# Editing a nanobody against a Ligilactobacillus GT2 glycosyltransferase

Target, a GT2-family glycosyltransferase or possibly one domain of it: MVKVSIGVPVYNVEVYLRECLDSIMNQTFKDFEVIMVDNGSTDNSFNICQEYVARDKRFKLIHQENKGLAGARNTCLKYMHSEYTTWIDSDDVVNNNYLERLLTVQAETGADIVKY

Starting nanobody: QVQLVESGGGLVQPGGSLRLSCAASGRPLPPEYIDVAAWFRQAPGQGLEAVATIIISSGGTYYADSVKGRFTISRDNSKNTLYLQMNSLRAEDTAVYYCAAQERGKFELDYWGQGTLVTVSS

The two are predicted to dock like this:
Amino acid sequence: MVKVSIGVPVYNVEVYLRECLDSIMNQTFKDFEVIMVDNGSTDNSFNICQEYVARDKRFKLIHQENKGLAGARNTCLKYMHSEYTTWIDSDDVVNNNYLERLLTVQAETGADIVKY
Amino acid sequence: QVQLVESGGGLVQPGGSLRLSCAASGRPLPPEYIDVAAWFRQAPGQGLEAVATIIISSGGTYYADSVKGRFTISRDNSKNTLYLQMNSLRAEDTAVYYCAAQERGKFELDYWGQGTLVTVSS
């Protein structure tokens, strides 16, 4: 079981998605999985997710019809069983030490990693 | 154990067409056990690019922008064969093309072919 599960809801974000997923793939902290849920995208988002699945076994992809953001998050949660969970918006880019910093803050404060 | 086998690659002039085929060797999985089938390509010195995908349950298709309008993914259920029809080929389409498939209930592309070379050259 990996240390961190990252939920990434995906809907029509082809313009931003590669940068987001690259920033996750290149994290200095390595012991994580990514649960991507394609929520019925009509652009190239699904194909982009598939490239990361092919490239890196930590990336997992589920496709579904659009059930809103809450529906996509609920689908992610079915598969997020790690000790810590976090969410990254598919249109955001995170620094390469993002996970490392979150786990350091958790260790220093005892706070759970933020789920939103 | 299932292996995918691509065929139909070769040398073609710019503006020409090719049709790639992908079939399972060995004991084929029933169609209801495959959720996603896709074509990828890798040009020399480049990473894998997802070219076209078909979701088996819905029939939905997805294409890379670089191939939209020129390439068509399809499936022949009676032959259990995946196709990629490539029209209006360009030099930048030169690559090794791979078929891949994802088993229902899995999260990864479990089955891959060995690839077929497509060369587009004058």
């Amino acid at each position: 079981m990996v240390k961190v599960s990252i939920g990434v809801p995906v809907y029509n974000v082809e313009v931003y998605l590669r940068e987001c997923l690259d920033s996750i793939m290149n994290q200095t902290f390595k012991d994580f999985e990514v649960i991507m849920v394609d929520n019925g995208s009509t652009d190239n988002s699904f194909n982009i997710c598939q490239e990361y699945v092919a490239r890196d076994k930590r990336f997992k992809l589920i496709h579904q019809e659009n059930k809103g953001l809450a529906g996509a998050r609920n689908t992610c949660l079915k598969y997020m069983h790690s000790e810590y969970t976090t969410w990254i918006d598919s249109d955001d880019v995170v620094n390469n030490n993002y996970l490392e910093r979150l786990l350091t803050v958790q260790a220093e404060t005892g706070a759970d990693i933020v789920k939103y | 154990q299932v292996q995918l086998v691509e065929s139909g690659g070769g040398l073609v002039q710019p503006g020409g067409s090719l049709r790639l085929s992908c079939a399972a060797s060995g004991r084929p999985l029933p169609p209801e056990y495959i959720d996603v089938a896709a074509w990828f390509r890798q040009a020399p010195g480049q990473g894998l690019e997802a070219v076209a995908t078909i979701i088996i349950s819905s029939g939905g298709t997805y294409y890379a922008d670089s191939v939209k309008g020129r390439f068509t993914i399809s499936r022949d259920n009676s032959k259990n064969t995946l196709y990629l029809q490539m029209n209006s080929l360009r030099a930048e389409d030169t690559a090794v093309y791979y078929c891949a498939a994802q088993e229902r209930g899995k999260f990864e592309l479990d089955y891959w072919g060995q690839g077929t070379l497509v060369t587009v050259s004058s």

The site centred on a target helix carrying F46, N47, Q50, E51 and A54, together with strand residues K60, I62 and H63 and nearby Y79. The binder met it with CDR2, CDR3 and several framework residues. Numbering is sequential along each chain and follows no antibody scheme.

All structures and binding outcomes here are predictions, with no affinity measurements behind them. Each design was made from, and compared with, the best binder so far, called the reference.

## Design 1: T53I, F107V and L109F

Binder T53 had rested on target F46 and hydrogen-bonded to N47. Binder F107 had covered target K60, I62 and Y79, while binder L109 grazed the helix. With T53I, F107V and L109F, predicted binding went down sharply.

No reliable pose emerged. Losing the threonine hydroxyl or shrinking position 107 may have hurt, but the edits were not separated.

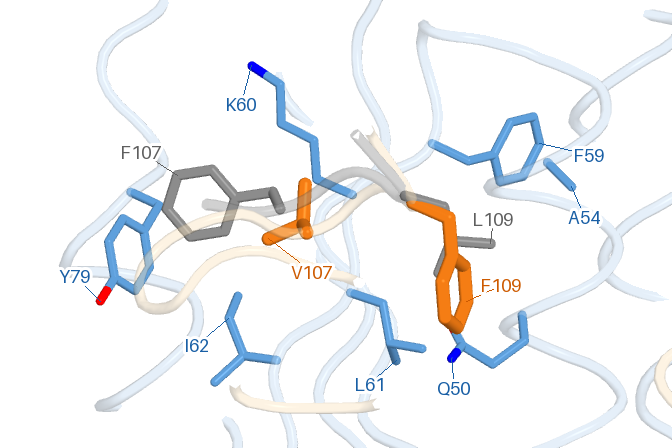
F107V and L109F laid onto the reference pose, with old side chains gray, new ones orange, and target Q50, A54, F59, K60, L61, I62 and Y79 blue. These views use one predicted model apiece and draw its polar contacts as dashes; only those that persist from model to model count as bonds in the text.

## Design 2: F107L

F107L replaced the ring lying against target K60, I62 and Y79. Introduced alone, it had no clear effect on predicted binding and was not kept.

Leucine reached the same residues and added a backbone-to-backbone hydrogen bond with target L61. The patch apparently did not need an aromatic partner.

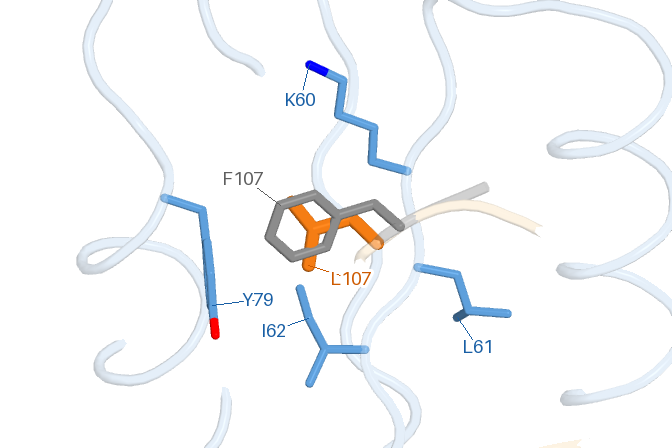
F107L beside target K60, L61, I62 and Y79.

## Design 3: F107D, E108V and L109Y

Binder F107 had occupied the target's I62 patch. Binder E108 had brushed target V53 and K57, and binder L109 had brushed target Q50, V53 and A54. The variant with F107D, E108V and L109Y was predicted to be much the weaker binder.

It could not be placed with confidence. A carboxylate on a largely nonpolar patch was one plausible cause.

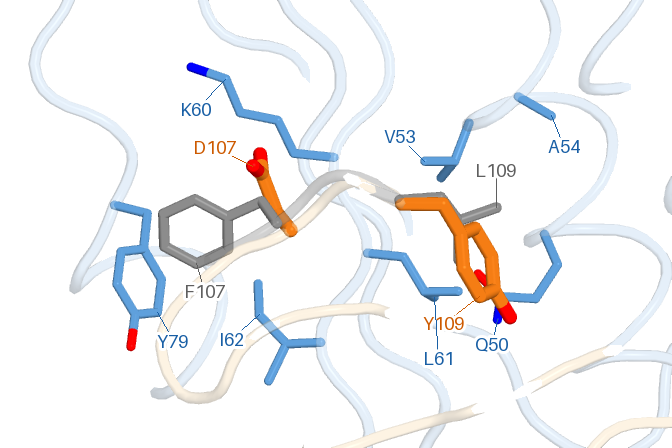
F107D and L109Y laid onto the reference pose, with target Q50, V53, A54, K60, L61, I62 and Y79.

## Design 4: F107S

F107S put a small polar residue where phenylalanine had met target K60, I62 and Y79. For predicted binding, it was harmful.

The pose became uncertain. Since leucine had been tolerated, serine probably offered too little nonpolar surface.

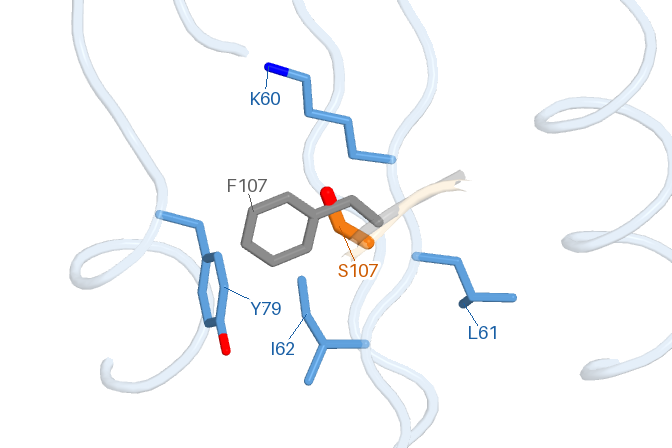
F107S near target K60, L61, I62 and Y79.

## Design 5: G60R

Binder G60, in CDR2, had made no steady target contact. With G60R, predicted binding went up greatly, and this design became the reference.

Arginine only skimmed target G40 and S41, while binder D35 gained packing and a hydrogen bond with target H63. The positive charge may have suited acidic target residues such as D38, D43 and E65, though the contacts did not fully explain so large a gain.

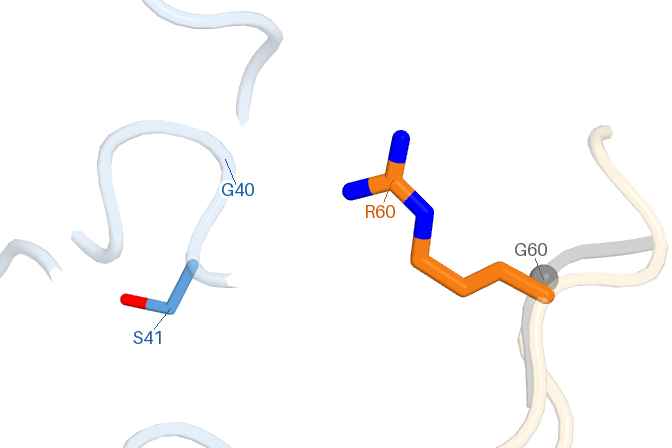
G60R beside target G40 and S41.

## Design 6: Y62N and L109T

Binder Y62 had leaned on target F46 and hydrogen-bonded to the S41 backbone, while binder L109 lightly touched the helix. Introduced together, Y62N and L109T severely impaired predicted binding.

No dependable pose remained. Asparagine probably lacked the reach to do both of tyrosine's jobs, although L109T could also have contributed.

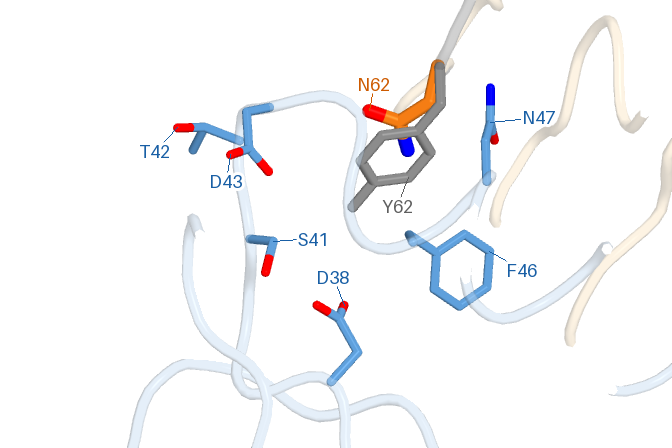
Y62N among target D38, S41, T42, D43, F46 and N47.

## Design 7: T53H and I55S

In this reference, binder T53 contacted target F46 and hydrogen-bonded to N47 and Q50, while binder I55 lay against target F46 and H63. The variant with T53H and I55S was a far weaker binder by prediction.

Its placement was unresolved. Histidine may have crowded the helix, or serine may have left target F46 poorly covered.

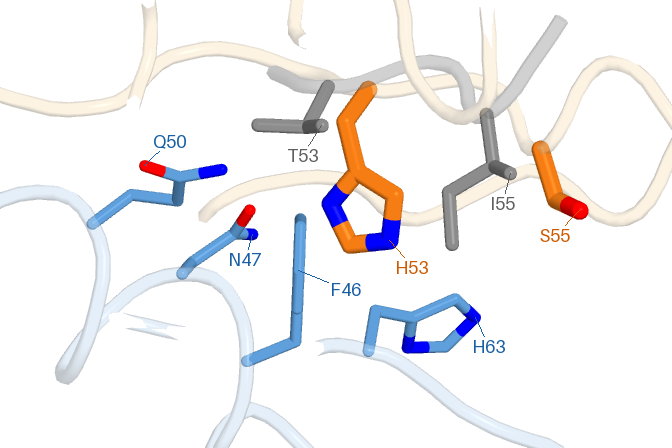
T53H and I55S with target F46, N47, Q50 and H63.

## Design 8: V36N, F107L and E108V

Binder V36, in CDR1, had touched target F46. In CDR3, F107 had covered the target's I62 patch and E108 had grazed target V53 and K57. For predicted binding, V36N, F107L and E108V together were beneficial, and all three entered the reference.

Binder N36 kept target F46 and added a hydrogen bond to Q50. Binder L107 retained its patch and bonded to the target L61 backbone, and binder V108 settled against target V53. Elsewhere, binder Q102 also bonded to that backbone and binder L109 engaged target Q50, although binder D35 lost its hold on target H63. F107L alone had been neutral, suggesting that the gain came from the other edits or the combination.

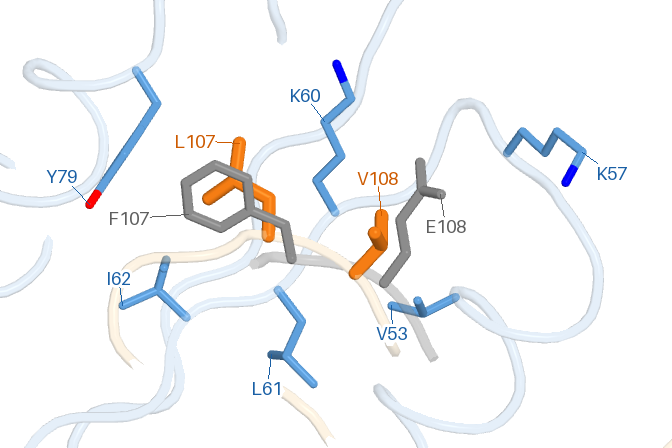
F107L and E108V with target V53, K57, K60, L61, I62 and Y79.

## Design 9: P30S and V108L

Binder P30 had no lasting target contact, and binder V108 sat on target V53. With P30S and V108L, predicted binding went up, giving a new reference.

Serine made no steady contact either, but leucine packed against target K60. Its longer reach toward the lysine's hydrocarbon stem was the likelier explanation, though P30S could have acted through CDR1 shape.

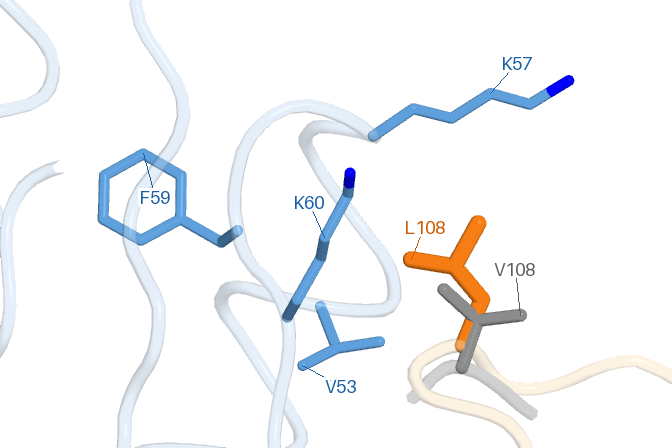
V108L near target V53, K57, F59 and K60.

## Design 10: Q102W

Binder Q102, in CDR3, had hydrogen-bonded to the backbone of target L61. When introduced, Q102W greatly impaired predicted binding.

The complex had no trustworthy pose. A bulky indole probably could neither fit there nor reproduce the amide's bond to the strand.

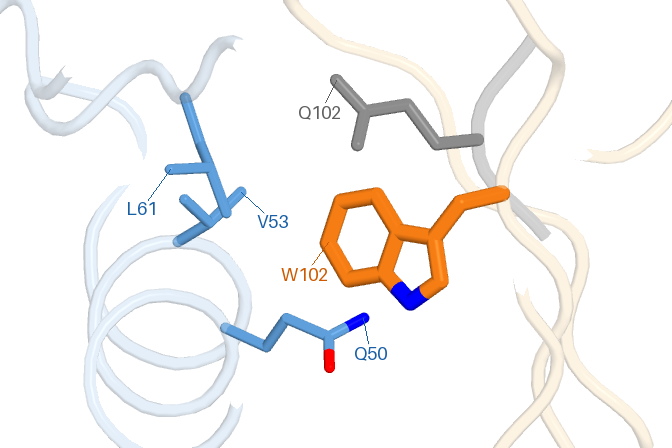
Q102W beside target Q50, V53 and L61.

## Design 11: K106S

Binder K106 had only glanced off target L61 and I62. The K106S variant was predicted to be neither stronger nor weaker, and the reference stood.

Serine kept a faint contact with target L61. The lysine's length and charge seemed to contribute little.

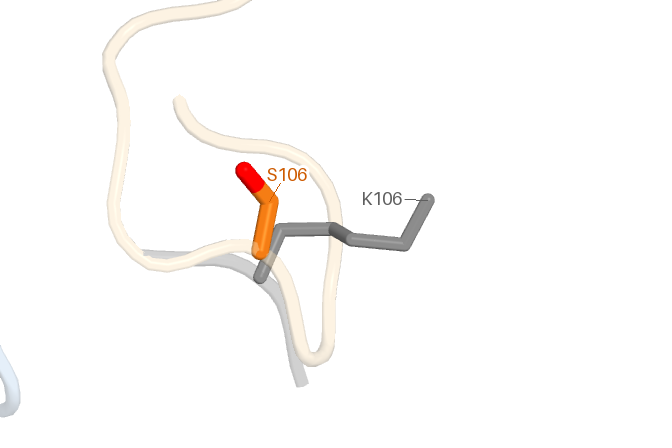
K106S, with no target residue close enough to be drawn.

## Design 12: L108W and L109T

Binder L108 had rested on target K60, and binder L109 on target Q50, V53 and A54. For predicted binding, L108W with L109T was very harmful.

Tryptophan merely brushed target V53 and L61, and threonine held no steady contact. In the framework, binder L48 traded its backbone hydrogen bond with target R55 for packing on A54, and binder A50 stopped packing on target N47. Losing both leucines apparently unsettled the wider interface.

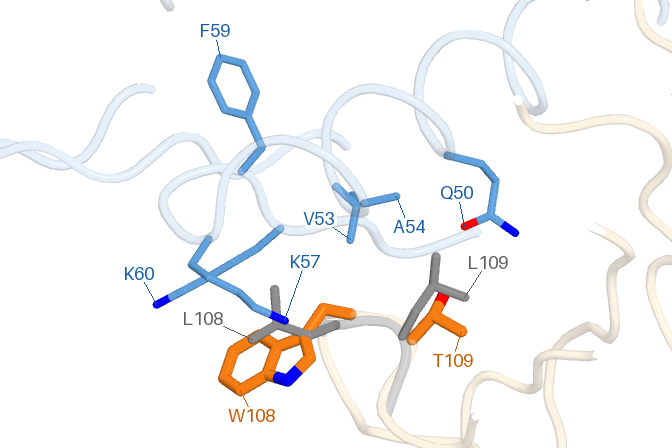
L108W and L109T with target Q50, V53, A54, K57, F59 and K60.

## Design 13: T53Q and L108Y

Binder T53 had touched target F46 and bonded to N47, while binder L108 lay on target K60. With T53Q and L108Y, predicted binding fell steeply.

Both kept their partners, with glutamine adding target Q50 and tyrosine adding target K57. Binder Y62 and Y63 also gained hydrogen bonds. However, binder N36 lost target F46 and Q50, and binder L48 lost its bond to target R55. The longer glutamine may have displaced binder N36, so that new contacts came at the expense of more useful ones.

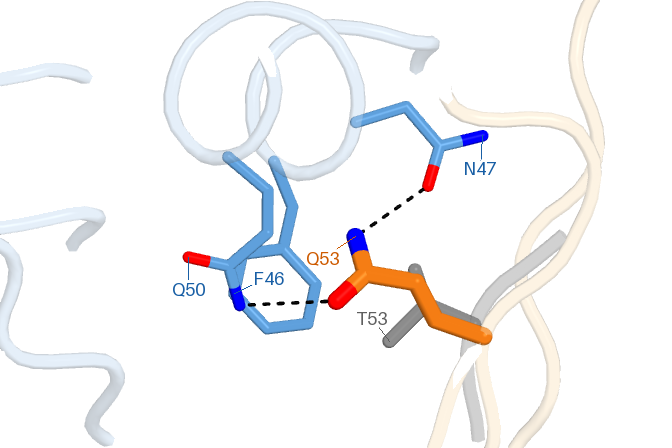
T53Q beside target F46, N47 and Q50.

## Design 14: N36E, K106S and L108V

Binder N36 had contacted target F46 and bonded to Q50, binder K106 had skimmed the strand, and binder L108 had met target K60. Introduced together, N36E, K106S and L108V strongly impaired predicted binding.

No pose was convincing. K106S had been neutral and valine had served at 108 before, so suspicion fell mainly on the longer, charged glutamate.

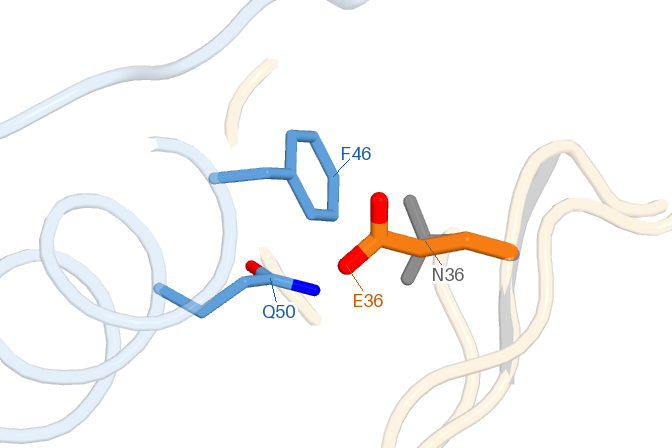
N36E laid onto the reference pose, with target F46 and Q50.

## Design 15: I55F

Binder I55 had nestled against target F46 and H63. The I55F variant was predicted to be the weaker binder.

Phenylalanine kept both partners, so the contacts did not explain the loss. The ring may simply have fitted less well.

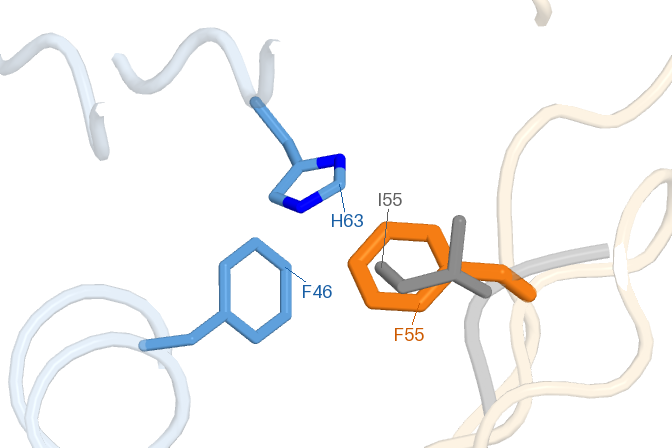
I55F beside target F46 and H63.

## Design 16: P28T and D35N

Binder P28 had no steady target contact, and binder D35 only just reached target H63. For predicted binding, P28T with D35N was inconsequential, and neither was kept.

Threonine stayed off the interface and asparagine grazed target I62, suggesting that both positions were peripheral in this reference.

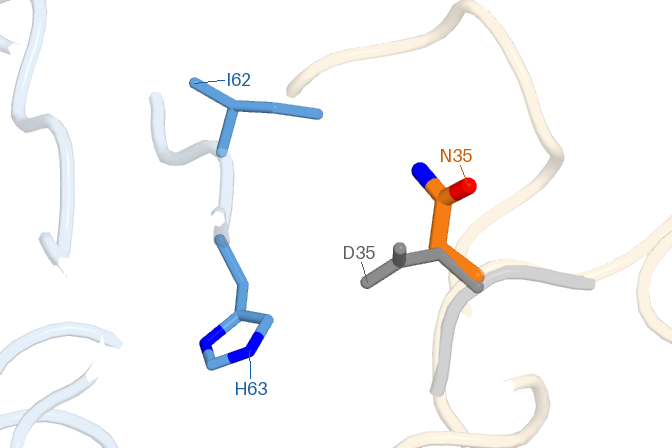
D35N near target I62 and H63.

## Design 17: N36S, Y62R and L108R

Binder N36 and Y62 had both pressed on target F46, bonding to Q50 and the S41 backbone respectively. Binder L108 had covered target K60. With N36S, Y62R and L108R, predicted binding dropped sharply.

Both hydrogen bonds survived, but neither position still packed on target F46, and binder R62 now met target T42 and N47. Binder R108 left target K60 and bonded to the backbones of V53, D56, K57 and F59. The added polar bonds apparently could not replace the lost packing.

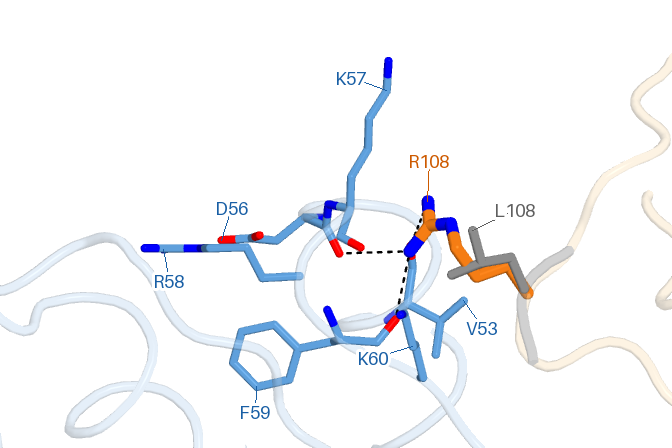
L108R among target V53, D56, K57, R58, F59 and K60.

## Design 18: L107W

Binder L107 had covered target K60, I62 and Y79, with a backbone bond to L61. When introduced, L107W severely impaired predicted binding.

Tryptophan preserved those contacts, but binder L108 lost its packing on target K60. The larger ring probably pushed its neighbour out of place.

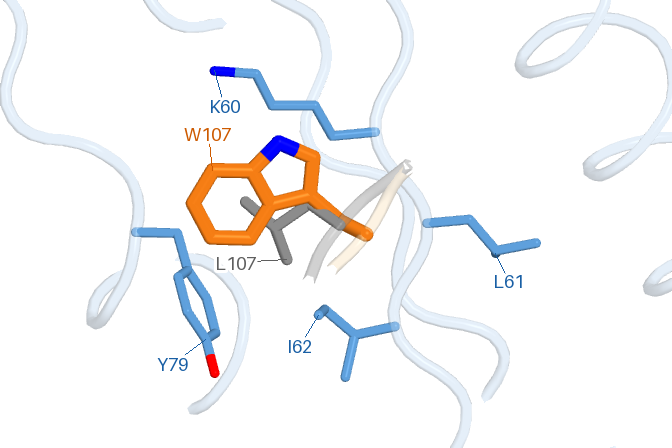
L107W with target K60, L61, I62 and Y79.

## Design 19: I55M and L107Y

Binder I55 had met target F46 and H63, and binder L107 had met target K60, I62 and Y79. The variant with I55M and L107Y was predicted to bind far more weakly.

Methionine kept both partners. Tyrosine held the backbone bond but lost target I62, and binder L108 again came off target K60. The resemblance to L107W suggested crowding at 107, though I55M may have shared the cost.

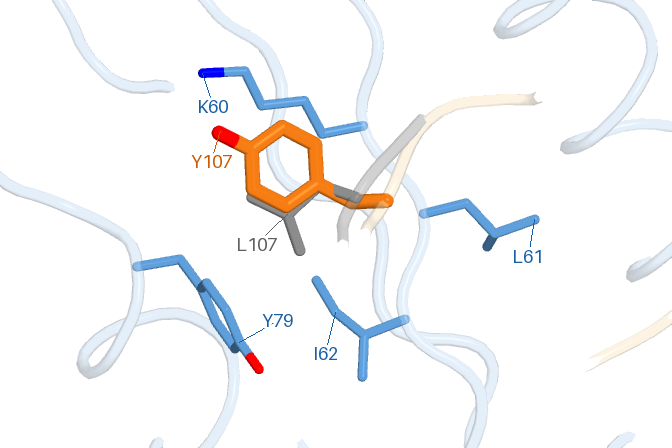
L107Y with target K60, L61, I62 and Y79.

## The final reference

Design 9 ranked best overall, carrying P30S, V36N, G60R, F107L and E108L relative to the start. Its predicted binding was far better than the starting nanobody's, and its interface was modelled with confidence.

Final sequence: QVQLVESGGGLVQPGGSLRLSCAASGRPLSPEYIDNAAWFRQAPGQGLEAVATIIISSGRTYYADSVKGRFTISRDNSKNTLYLQMNSLRAEDTAVYYCAAQERGKLLLDYWGQGTLVTVSS

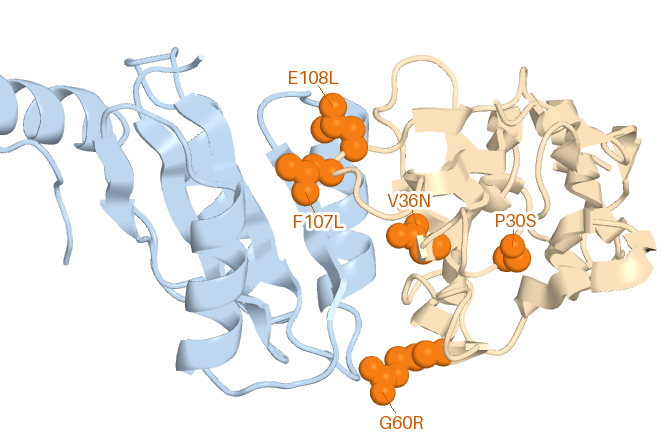
The whole final complex, with the target pale blue, the binder pale orange, and side chains that differ from the start as orange spheres.

## What this target wants from a binder

The predictions favored surrounding target F46 with closely fitting side chains. On the binder, these were asparagine at 36 and threonine at 53, both also hydrogen-bonding to the helix, with isoleucine at 55 and tyrosine at 62. Arginine at binder position 60 gave the clearest single-edit gain and formed a salt bridge with target E65 in the final model.

In CDR3, they favored medium-sized nonpolar residues: leucine at 107 for target K60, I62 and Y79, at 108 for target K60, and at 109 for target Q50, V53 and A54. Binder Q102 and the backbone of binder L107 held the target L61 backbone. Binder framework residues F40, L48, A50 and W112 supported the helix but were never varied, while binder positions 28, 35 and 106 tolerated the edits tried.

The predictions disfavored serine or tryptophan at binder position 107, tryptophan at 102 and phenylalanine at 55. Larger residues at 53, glutamate at 36, and aromatics or arginine at 108 also fared poorly, though only in combination with other edits. Extra bulk or hydrogen bonds did not improve predicted binding when they cost packing on target F46 or K60.